Designing a nanobody against a fish pyrin domain-containing protein

The target is a pyrin domain-containing protein from fish of the order Osteoglossiformes, and the sequence used may be only part of it.

Target sequence: MPKTVKDCLIDTFDDLDDVEFKKFKSKLVDRKEEPRIRKGTVQNADKLDLIDKLVSTFTEKDAGQVTVDILRSANFTQEANDLQKNLENVSMSFGLTGQSRPTYGPSAGCSTSMVNEKHFLDEHRTALIERVNNVNSILDRLLDKHILNSVSYSDISTLPNDQSKMRTLYNGPLKSCGNRGKDELFSILQDLQPYLMAELMNNKGDI

Its site is mostly helical, with a hydrophobic centre bordered by polar and charged residues. The binder is a nanobody, numbered sequentially rather than by an antibody scheme.

Starting nanobody: DVQLQASGGGSVQAGGSLRLSCVASQNILTFLAMGWYRQVPGSQRERVALINRLMILYAGSVEGRFTISRDNAKNSIYLQMNNLKPEDSAVYYCRATGPYSYWGQGTQVTVSS

Predicted complex (target, then binder):
Amino acid sequence: MPKTVKDCLIDTFDDLDDVEFKKFKSKLVDRKEEPRIRKGTVQNADKLDLIDKLVSTFTEKDAGQVTVDILRSANFTQEANDLQKNLENVSMSFGLTGQSRPTYGPSAGCSTSMVNEKHFLDEHRTALIERVNNVNSILDRLLDKHILNSVSYSDISTLPNDQSKMRTLYNGPLKSCGNRGKDELFSILQDLQPYLMAELMNNKGDI
Amino acid sequence: DVQLQASGGGSVQAGGSLRLSCVASQNILTFLAMGWYRQVPGSQRERVALINRLMILYAGSVEGRFTISRDNAKNSIYLQMNNLKPEDSAVYYCRATGPYSYWGQGTQVTVSS
């Protein structure tokens, strides 16, 4: 019997005690993005009520990821990682029409070697932090593109060196900006640091 | 969405030549690099040749026999394979590197002794 997204959420919330569950609800209400869940709709909800509310508000498609994000914001990192892994298993389980699954195949369609490519900026994080220079020019372009807000721009641009600026960019704004923001930084780096970008491709770590 | 279309594979006797082509769906100058990889069943995919702004790189086993080139007007890269050996038999894939790696479908090269 295949697990559903709801089943994964039930298992996750079963691992939370009352204090942790209250913290999760507080973080959920603090969430600013639409659609929002108001305090009055969840303050007296038990775990099953909350799961139903998450699914109805965000749909079954998105409820899992929203829950992962909130768990991480509440510092329940292990629970978030476990849920993320379980949700990936649910997605694989439901993706097969007819369920005529081959015998577990390491089949080319299920092979991860071609599907799990990391973003270039994530692949080369350490080298980019260590070697990118003139970071203020990069920050200027990120601000112009609205990837970086004025507060973050000011905070990062005044750091003492390029390594600190890049590390802070990676640990803060770049983590929260999604792939669109990473794509913009990739483009900026290709324009401003073309030889470094080409040199990173000469390494043999990419097989 | 980047699409790469590889072609030019086939069967050839040892010592023969083949030319592989890979056509991209967008301007190839926007990529950081492009290249050719090959894979024999049961083995990991290995890099055969890479072309970027700085240089061209070849695997040691093909240096002097294979030549990678590009035609920016046709959004294409090529692999001229000369003096082919049975050990060059593999599925050959083209790759383009942007924010992610993009792969073409393979084209089979078979070299008979």
């Amino acid at each position: 019997m295949p697990k559903t997204v709801k089943d994964c959420l039930i298992d996750t919330f079963d691992d939370l005690d009352d204090v942790e569950f209250k913290k999760f609800k507080s973080k959920l209400v603090d969430r600013k993005e639409e659609p929002r869940i108001r305090k009055g709709t969840v303050q007296n909800a038990d775990k099953l009520d909350l799961i139903d509310k998450l699914v109805s508000t965000f749909t079954e498609k998105d409820a899992g990821q929203v829950t992962v994000d909130i768990l991480r914001s509440a510092n329940f990192t292990q629970e978030a990682n476990d849920l993320q892994k379980n949700l990936e298993n649910v997605s694989m389980s439901f993706g097969l029409t007819g369920q005529s699954r081959p015998t577990y195949g390491p089949s080319a369609g299920c092979s991860t070697s071609m599907v799990n490519e990391k973003h270039f900026l994530d692949e080369h994080r350490t080298a980019l932090i260590e070697r990118v220079n003139n970071v203020n020019s990069i920050l200027d372009r990120l601000l112009d593109k609205h990837i970086l807000n004025s507060v973050s721009y000011s905070d990062i641009s005044t750091l003492p060196n390029d390594q600190s600026k890049m590390r802070t960019l990676y640990n803060g704004p770049l983590k929260s900006c999604g792939n669109r923001g990473k794509d913009e930084l990739f483009s900026i780096l290709q324009d401003l640091q073309p030889y470094l970008m080409a040199e990173l491709m000469n390494n043999k770590g990419d097989i | 969405d980047v699409q790469l279309q590889a072609s030019g594979g086939g069967s050839v006797q040892a010592g023969g030549s083949l030319r592989l082509s890979c056509v991209a769906s967008q301007n190839i100058l926007t990529f950081l690099a492009m290249g050719w990889y090959r894979q024999v069943p049961g083995s990991q995919r290995e890099r055969v040749a890479l072309i970027n702004r700085l240089m061209i790189l070849y695997a040691g086993s093909v240096e002097g026999r294979f030549t990678i080139s590009r035609d920016n007007a046709k959004n294409s890269i090529y692999l001229q394979m000369n003096n082919l050996k049975p050990e060059d038999s593999a599925v050959y894939y083209c790759r383009a590197t942007g924010p992610y790696s993009y792969w073409g479908q393979g084209t089979q090269v078979t070299v008979s002794s």

The structures and outcomes described here are a model's predictions, plausible but not verified by experiment.

At the start, binder L32 in CDR1 rests on the hydrophobic centre, formed by target F120, F186, M197 and M201. CDR2 lies along the target helix bearing Y195, A198 and N202, while CDR3 follows the target from E117 to F120.

Round 1. What does R53I in CDR2 do to the starting design?

Prediction: Computed binding goes up, and this design becomes the current lead. Binder R53 only grazes target P194, and I53 has no stable contact in the shifted pose. Shedding a long, charged side chain beside a nonpolar residue may help, but the contacts do not explain the gain.

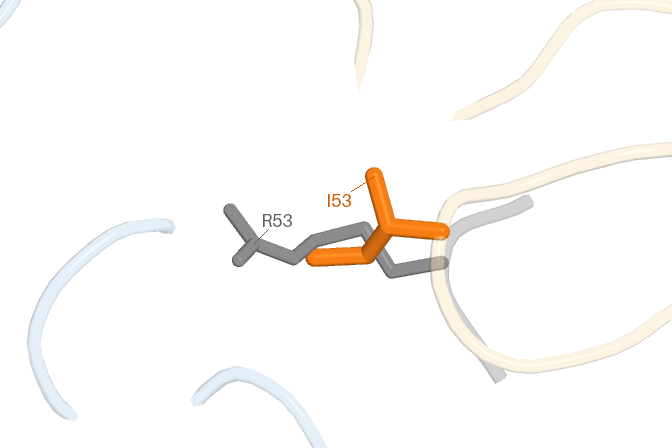
R53I, with the old binder laid onto the new pose, the old side chain gray and the new one orange; target residues are blue in close-ups, but none is near enough to draw here. Each close-up shows one of several predicted models, with close polar atoms joined by dashes; the discussion ignores those that don't recur across predictions.

Round 2. How do Y100H and Y102R, both in CDR3, fare together?

Prediction: The pair underperforms in silico and is dropped. Binder Y100 lies against target K118 and H119 and hydrogen-bonds to N179, whereas the smaller histidine keeps only H119. R102 loses the tyrosine's faint contact with target M114. Shorter reach at position 100 is a likely cause, though the edits are not separated.

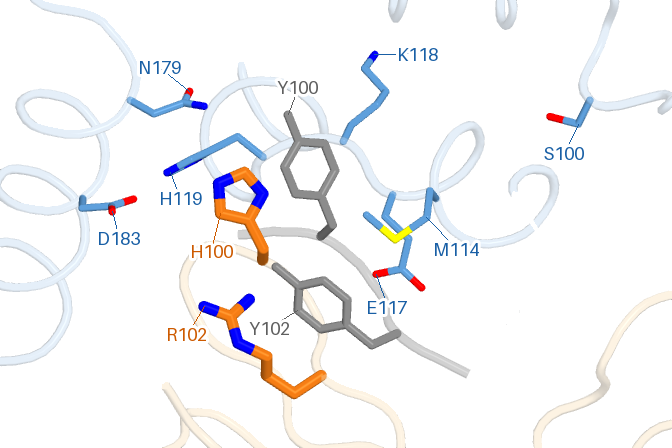
Y100H and Y102R, with target residues including M114, K118, H119 and N179.

Round 3. What follows from combining L32I in CDR1 with S101N in CDR3?

Prediction: The combination is favored by the calculation, and both edits join R53I in the current lead. Binder I32 keeps the leucine's contacts with target F120, M197 and M201 and adds F186 and A198. N101 hydrogen-bonds to target E117, as serine does, and adds a backbone hydrogen bond to it. Together these gains seem to outweigh binder M55 and L57 leaving target N202 as the pose moves.

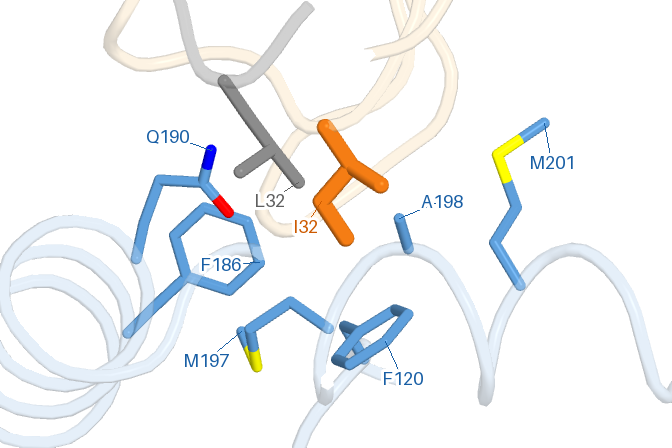
L32I among target F120, F186, Q190, M197, A198 and M201.

Round 4. What happens when I32F brings an aromatic ring to the hydrophobic centre?

Prediction: Computed binding goes down sharply, so I32 stays. Isoleucine touches five nonpolar target residues, and phenylalanine holds none of them steadily. The nanobody shifts, taking its L50 off target M201 and its L54 off E199. The ring is probably too bulky for this spot.

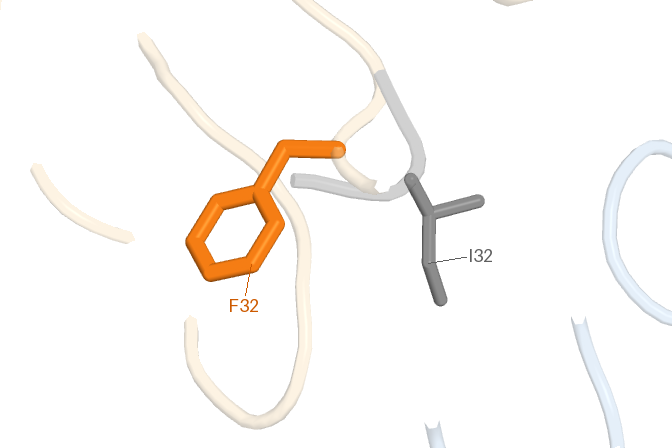
I32F, with the old binder laid onto the new pose and no target residue near enough to draw.

Round 5. And I32K, which places a positive charge there?

Prediction: This edit is expected to reduce affinity greatly and is discarded. The model finds no reliable placement for the nanobody, so no new contacts can be described. Burying a charged amine among the target's phenylalanines and methionines would presumably be costly.

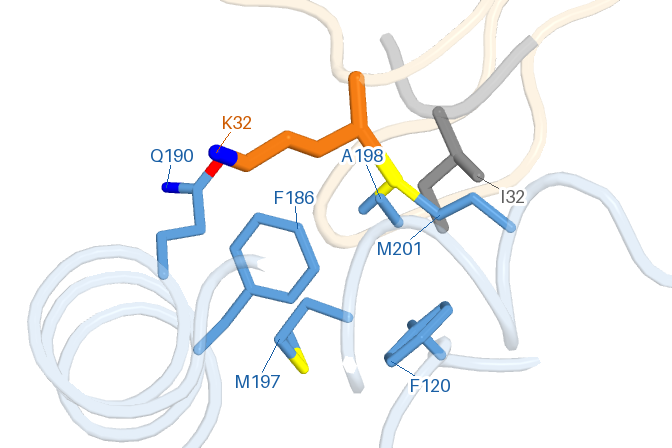
I32K, shown with target F120, F186, Q190, M197, A198 and M201.

Round 6. How does I32M perform alongside N101H?

Prediction: The calculation strongly disfavors the pair, and neither edit is kept. Binder M32 stays on the hydrophobic centre but trades target A198 for polar Q190. H101 retains the backbone hydrogen bond to target E117, while the second bond gives way to simple packing. Binder L54 also loses target E199. Either edit, or both, could be responsible.

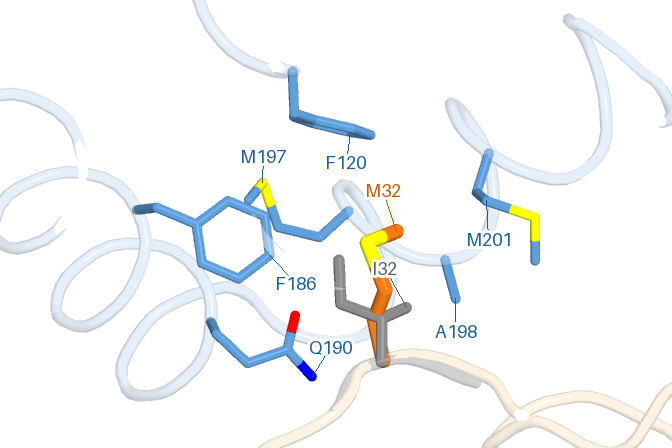
I32M, with the old binder laid onto the new pose, near target F120, F186, Q190, M197, A198 and M201.

Round 7. What is the effect of a polar side chain in CDR2, through L54N?

Prediction: Computed binding is about level, and the current lead stands. Binder L54 rests against target Y195, A198 and E199, while asparagine only brushes these and N202. The leucine's packing apparently contributes little.

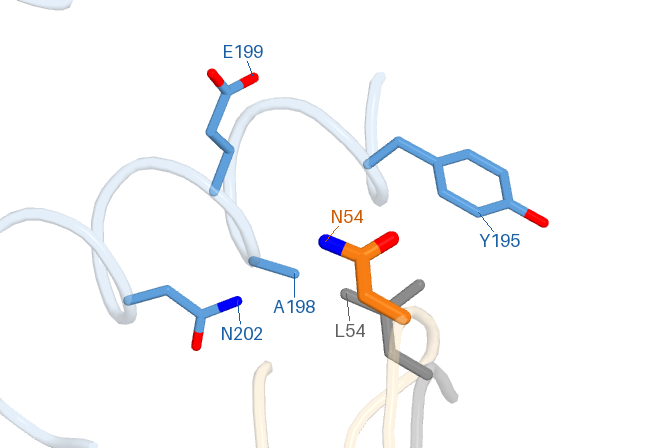
L54N beside target Y195, A198, E199 and N202.

Round 8. What about shortening two side chains with L54V and T97S?

Prediction: The design performs much the same in silico and is not adopted. Binder V54 makes only light contact with target Y195 and A198, and S97 skims M201, against which threonine packs. Both contacts seem able to loosen at little cost.

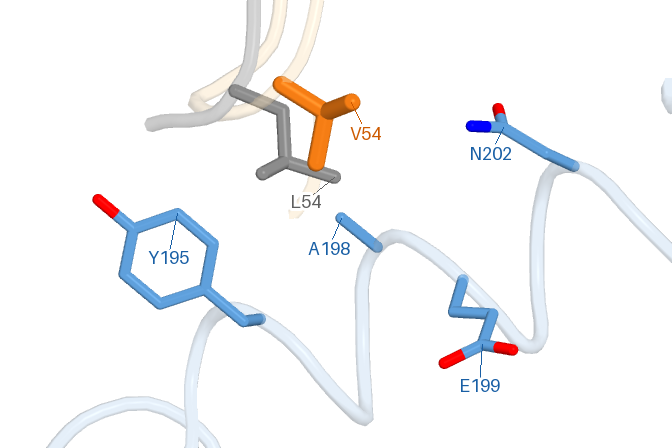
L54V beside target Y195, A198, E199 and N202.

Round 9. How does the larger side chain of L54W compare?

Prediction: It is disfavored by the calculation, so L54 remains. Tryptophan keeps the contacts with target Y195, A198 and E199 and even adds a hydrogen bond to the Y195 backbone. The contacts do not account for the decline, though accommodating the large ring may carry a cost.

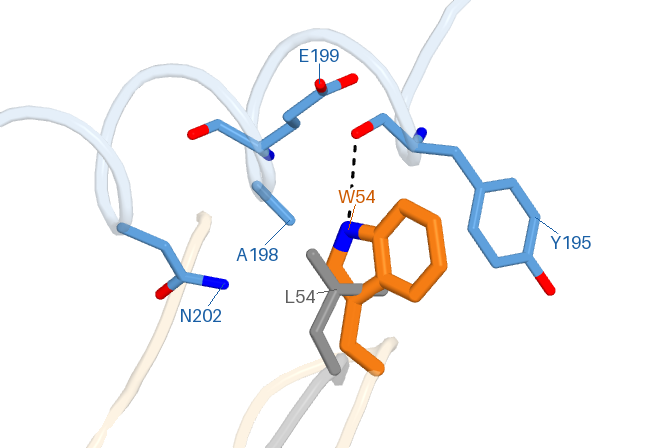
L54W beside target Y195, A198, E199 and N202.

Round 10. What comes of pairing I53R with Y100H?

Prediction: A large reduction in affinity is expected, and both edits are set aside. In the current lead, binder I53 lies against target P194 and Y195, and arginine does too. H100 again holds only target H119, giving up M114, E117, K118 and the hydrogen bond to N179. That is the visible loss, but round 1 suggests that restoring arginine also hurts.

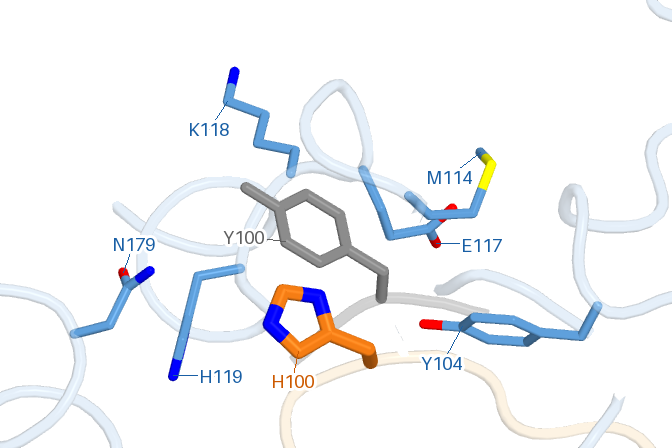
Y100H with target Y104, M114, E117, K118, H119 and N179.

Round 11. What if I32L alone restores the original leucine?

Prediction: Computed binding goes down, and isoleucine is retained. Binder L32 touches target F120, F186, M197 and M201 but misses A198. This isolates one edit from round 3. Since the two side chains are equal in size, isoleucine's branching nearer the backbone probably fits the surface better.

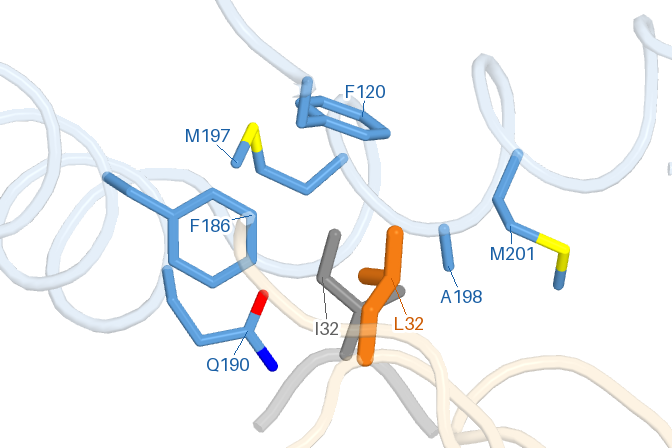
I32L among target F120, F186, Q190, M197, A198 and M201.

Round 12. Where do L54F and N101D take the design?

Prediction: It underperforms by a wide margin in silico, leaving the current lead in place. Binder F54 keeps target Y195 and A198 but loses E199. D101 replaces both hydrogen bonds to target E117 with a negative charge close to that glutamate. Repulsion is a plausible cause, although the larger ring at 54 may contribute.

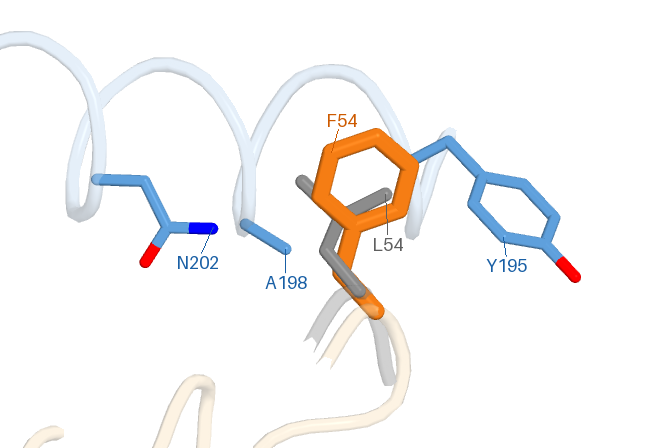
L54F, with the old binder laid onto the new pose, beside target Y195, A198 and N202.

Round 13. How does the interface respond to N52W with P99M?

Prediction: Computed binding falls steeply, and neither edit goes forward. Binder W52 exchanges a hydrogen bond to target N202 for packing against A198 and N202, while nearby L54 loses target A198 and E199. M99 preserves proline's contacts with target H119, D183 and F186 and its backbone hydrogen bond with F120. Crowding in CDR2 or the loss of proline's rigidity in CDR3 could explain the result.

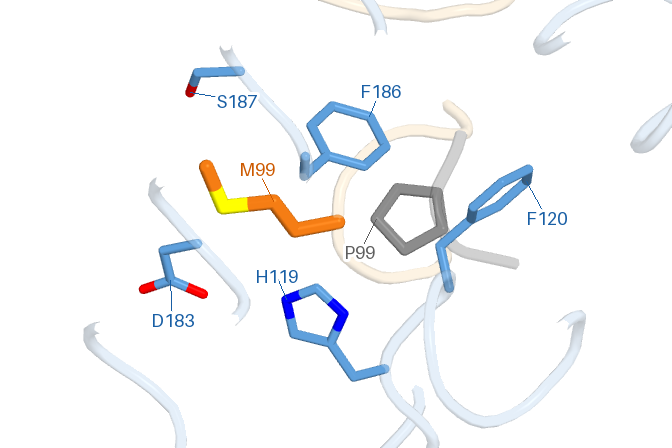
P99M with target H119, F120, D183, F186 and S187.

Round 14. What does moving the side-chain branch with I53L do?

Prediction: Expected affinity is essentially unchanged, and I53 stays. Both side chains sit against target P194 and Y195, so this position seems less sensitive to branching than binder position 32.

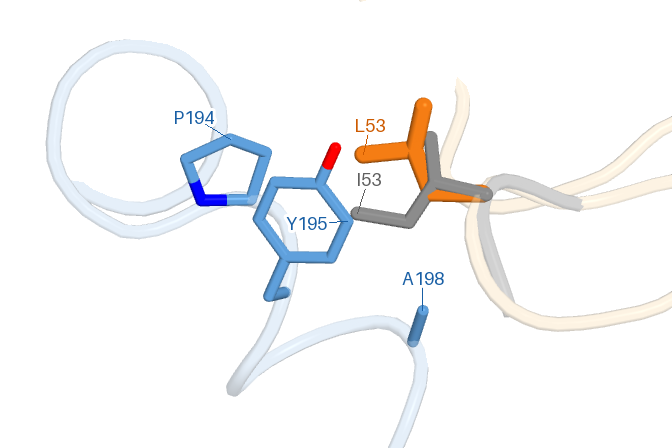
I53L, with the old binder laid onto the new pose, near target P194, Y195 and A198.

Round 15. What results from I32M together with R95F in CDR3?

Prediction: The pair is heavily disfavored by the calculation and is dropped. Binder M32 again misses target A198. F95 settles against target M201, which arginine hardly reaches, but binder Y100 loses target K118 and N101 loses its backbone hydrogen bond to E117. Both designs containing M32 fare poorly, though neither tests it alone.

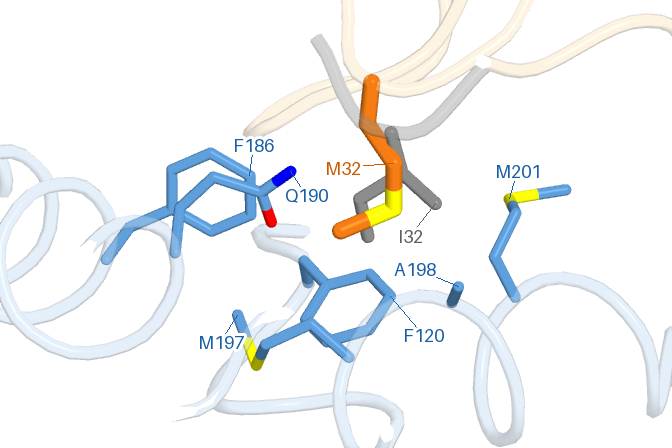
I32M among target F120, F186, Q190, M197, A198 and M201.

Round 16. How do the CDR1 edits L29G and F31T play out?

Prediction: They are expected to reduce affinity substantially and are not kept. Binder G29 loses a glancing contact with target Q190, while T31 keeps the backbone hydrogen bond to Q190 and also packs against it. Binder R95 gains a hydrogen bond to the target K204 backbone, but I32 comes away from F120, M197 and A198. L29, F31 or both may shape the loop that seats I32.

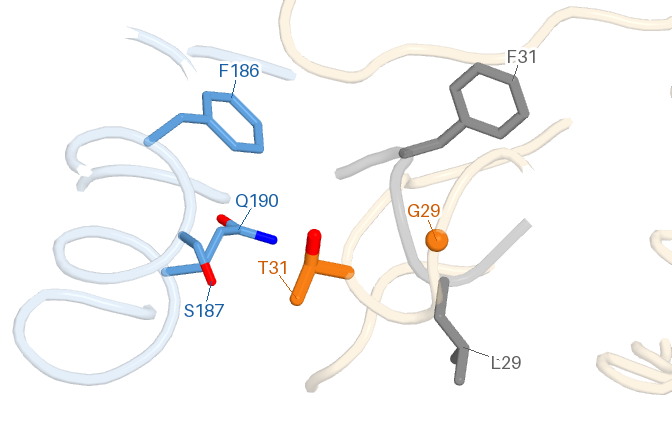
F31T and L29G, with the old binder laid onto the new pose, near target F186, S187 and Q190.

Round 17. What happens with T30R in CDR1 plus Y100F in CDR3?

Prediction: This design outperforms the current lead in silico and replaces it. Binder R30, like threonine, only grazes target F186 and Q190. F100 keeps target E117, K118 and H119, loses M114 and, lacking a hydroxyl, packs against N179 instead of hydrogen-bonding to it. In the adjusted pose, binder R95 gains a hydrogen bond to the target D206 backbone. The hydroxyl appears dispensable, but neither edit can be credited alone.

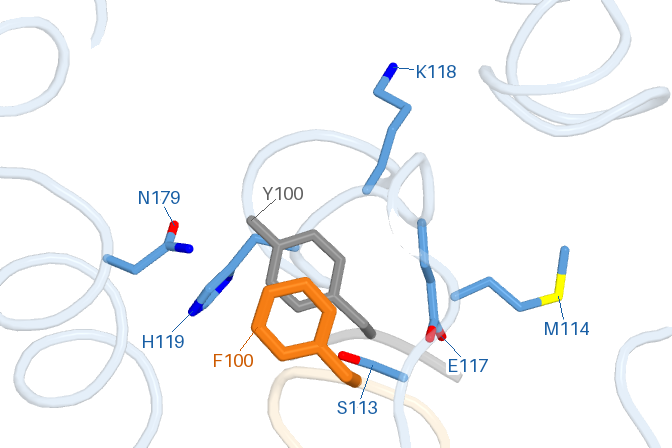
Y100F with target S113, M114, E117, K118, H119 and N179.

Round 18. What do G98Q and F100L do in CDR3?

Prediction: Computed binding goes far down, and the current lead is unchanged. Beforehand, binder G98 lightly touches target F120 and F186, and F100 covers E117, K118, H119 and N179. Afterward, the model cannot place the nanobody with confidence. Glutamine may lack room where glycine fits, or leucine may be a poor substitute for the flat ring.

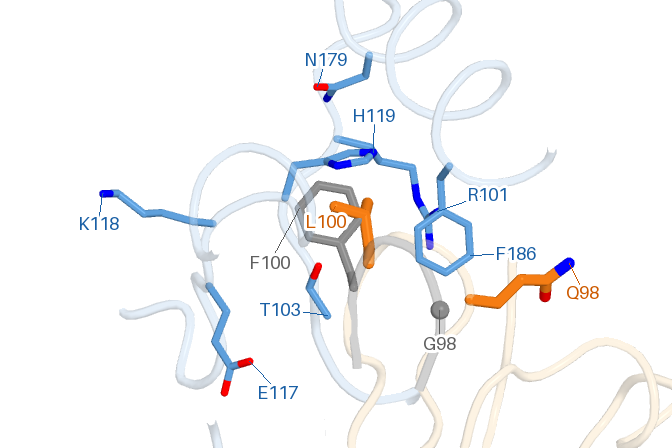
F100L and G98Q, with target residues including E117, K118, H119, N179 and F186.

The best design overall comes from round 17. It carries T30R, L32I, R53I, Y100F and S101N, and the calculation favors it strongly over the start.

Final nanobody: DVQLQASGGGSVQAGGSLRLSCVASQNILRFIAMGWYRQVPGSQRERVALINILMILYAGSVEGRFTISRDNAKNSIYLQMNNLKPEDSAVYYCRATGPFNYWGQGTQVTVSS

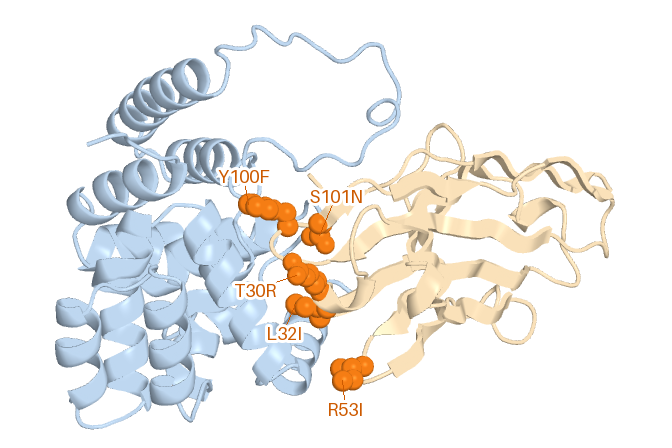
The whole final complex, with the target pale blue, the binder pale orange and the side chains that differ from the start as orange spheres.

What does this target want from a binder?

The predictions favor a compact, branched hydrophobic side chain at binder position 32, facing target F120, F186, M197, A198 and M201. Isoleucine is the best of those tried, with L29 and F31 retained nearby. In CDR3, they favor G98 and P99 beside target F120, a six-membered aromatic ring at 100 against K118, H119 and N179, and a neutral hydrogen-bonding asparagine at 101 for target E117.

Parts of CDR2 look more forgiving. Binder N52 hydrogen-bonds to target N202, position 53 accepts isoleucine or leucine against P194 and Y195, and position 54 tolerates modestly sized side chains, polar or not.

The predictions argue against phenylalanine or lysine at binder position 32, arginine at 53 and tryptophan at 54. With less certainty, because these edits come in pairs, they also discourage methionine at 32, histidine or leucine at 100, a negative charge at 101, phenylalanine at 95, smaller residues at 29 and 31, and larger ones at 52, 98 and 99.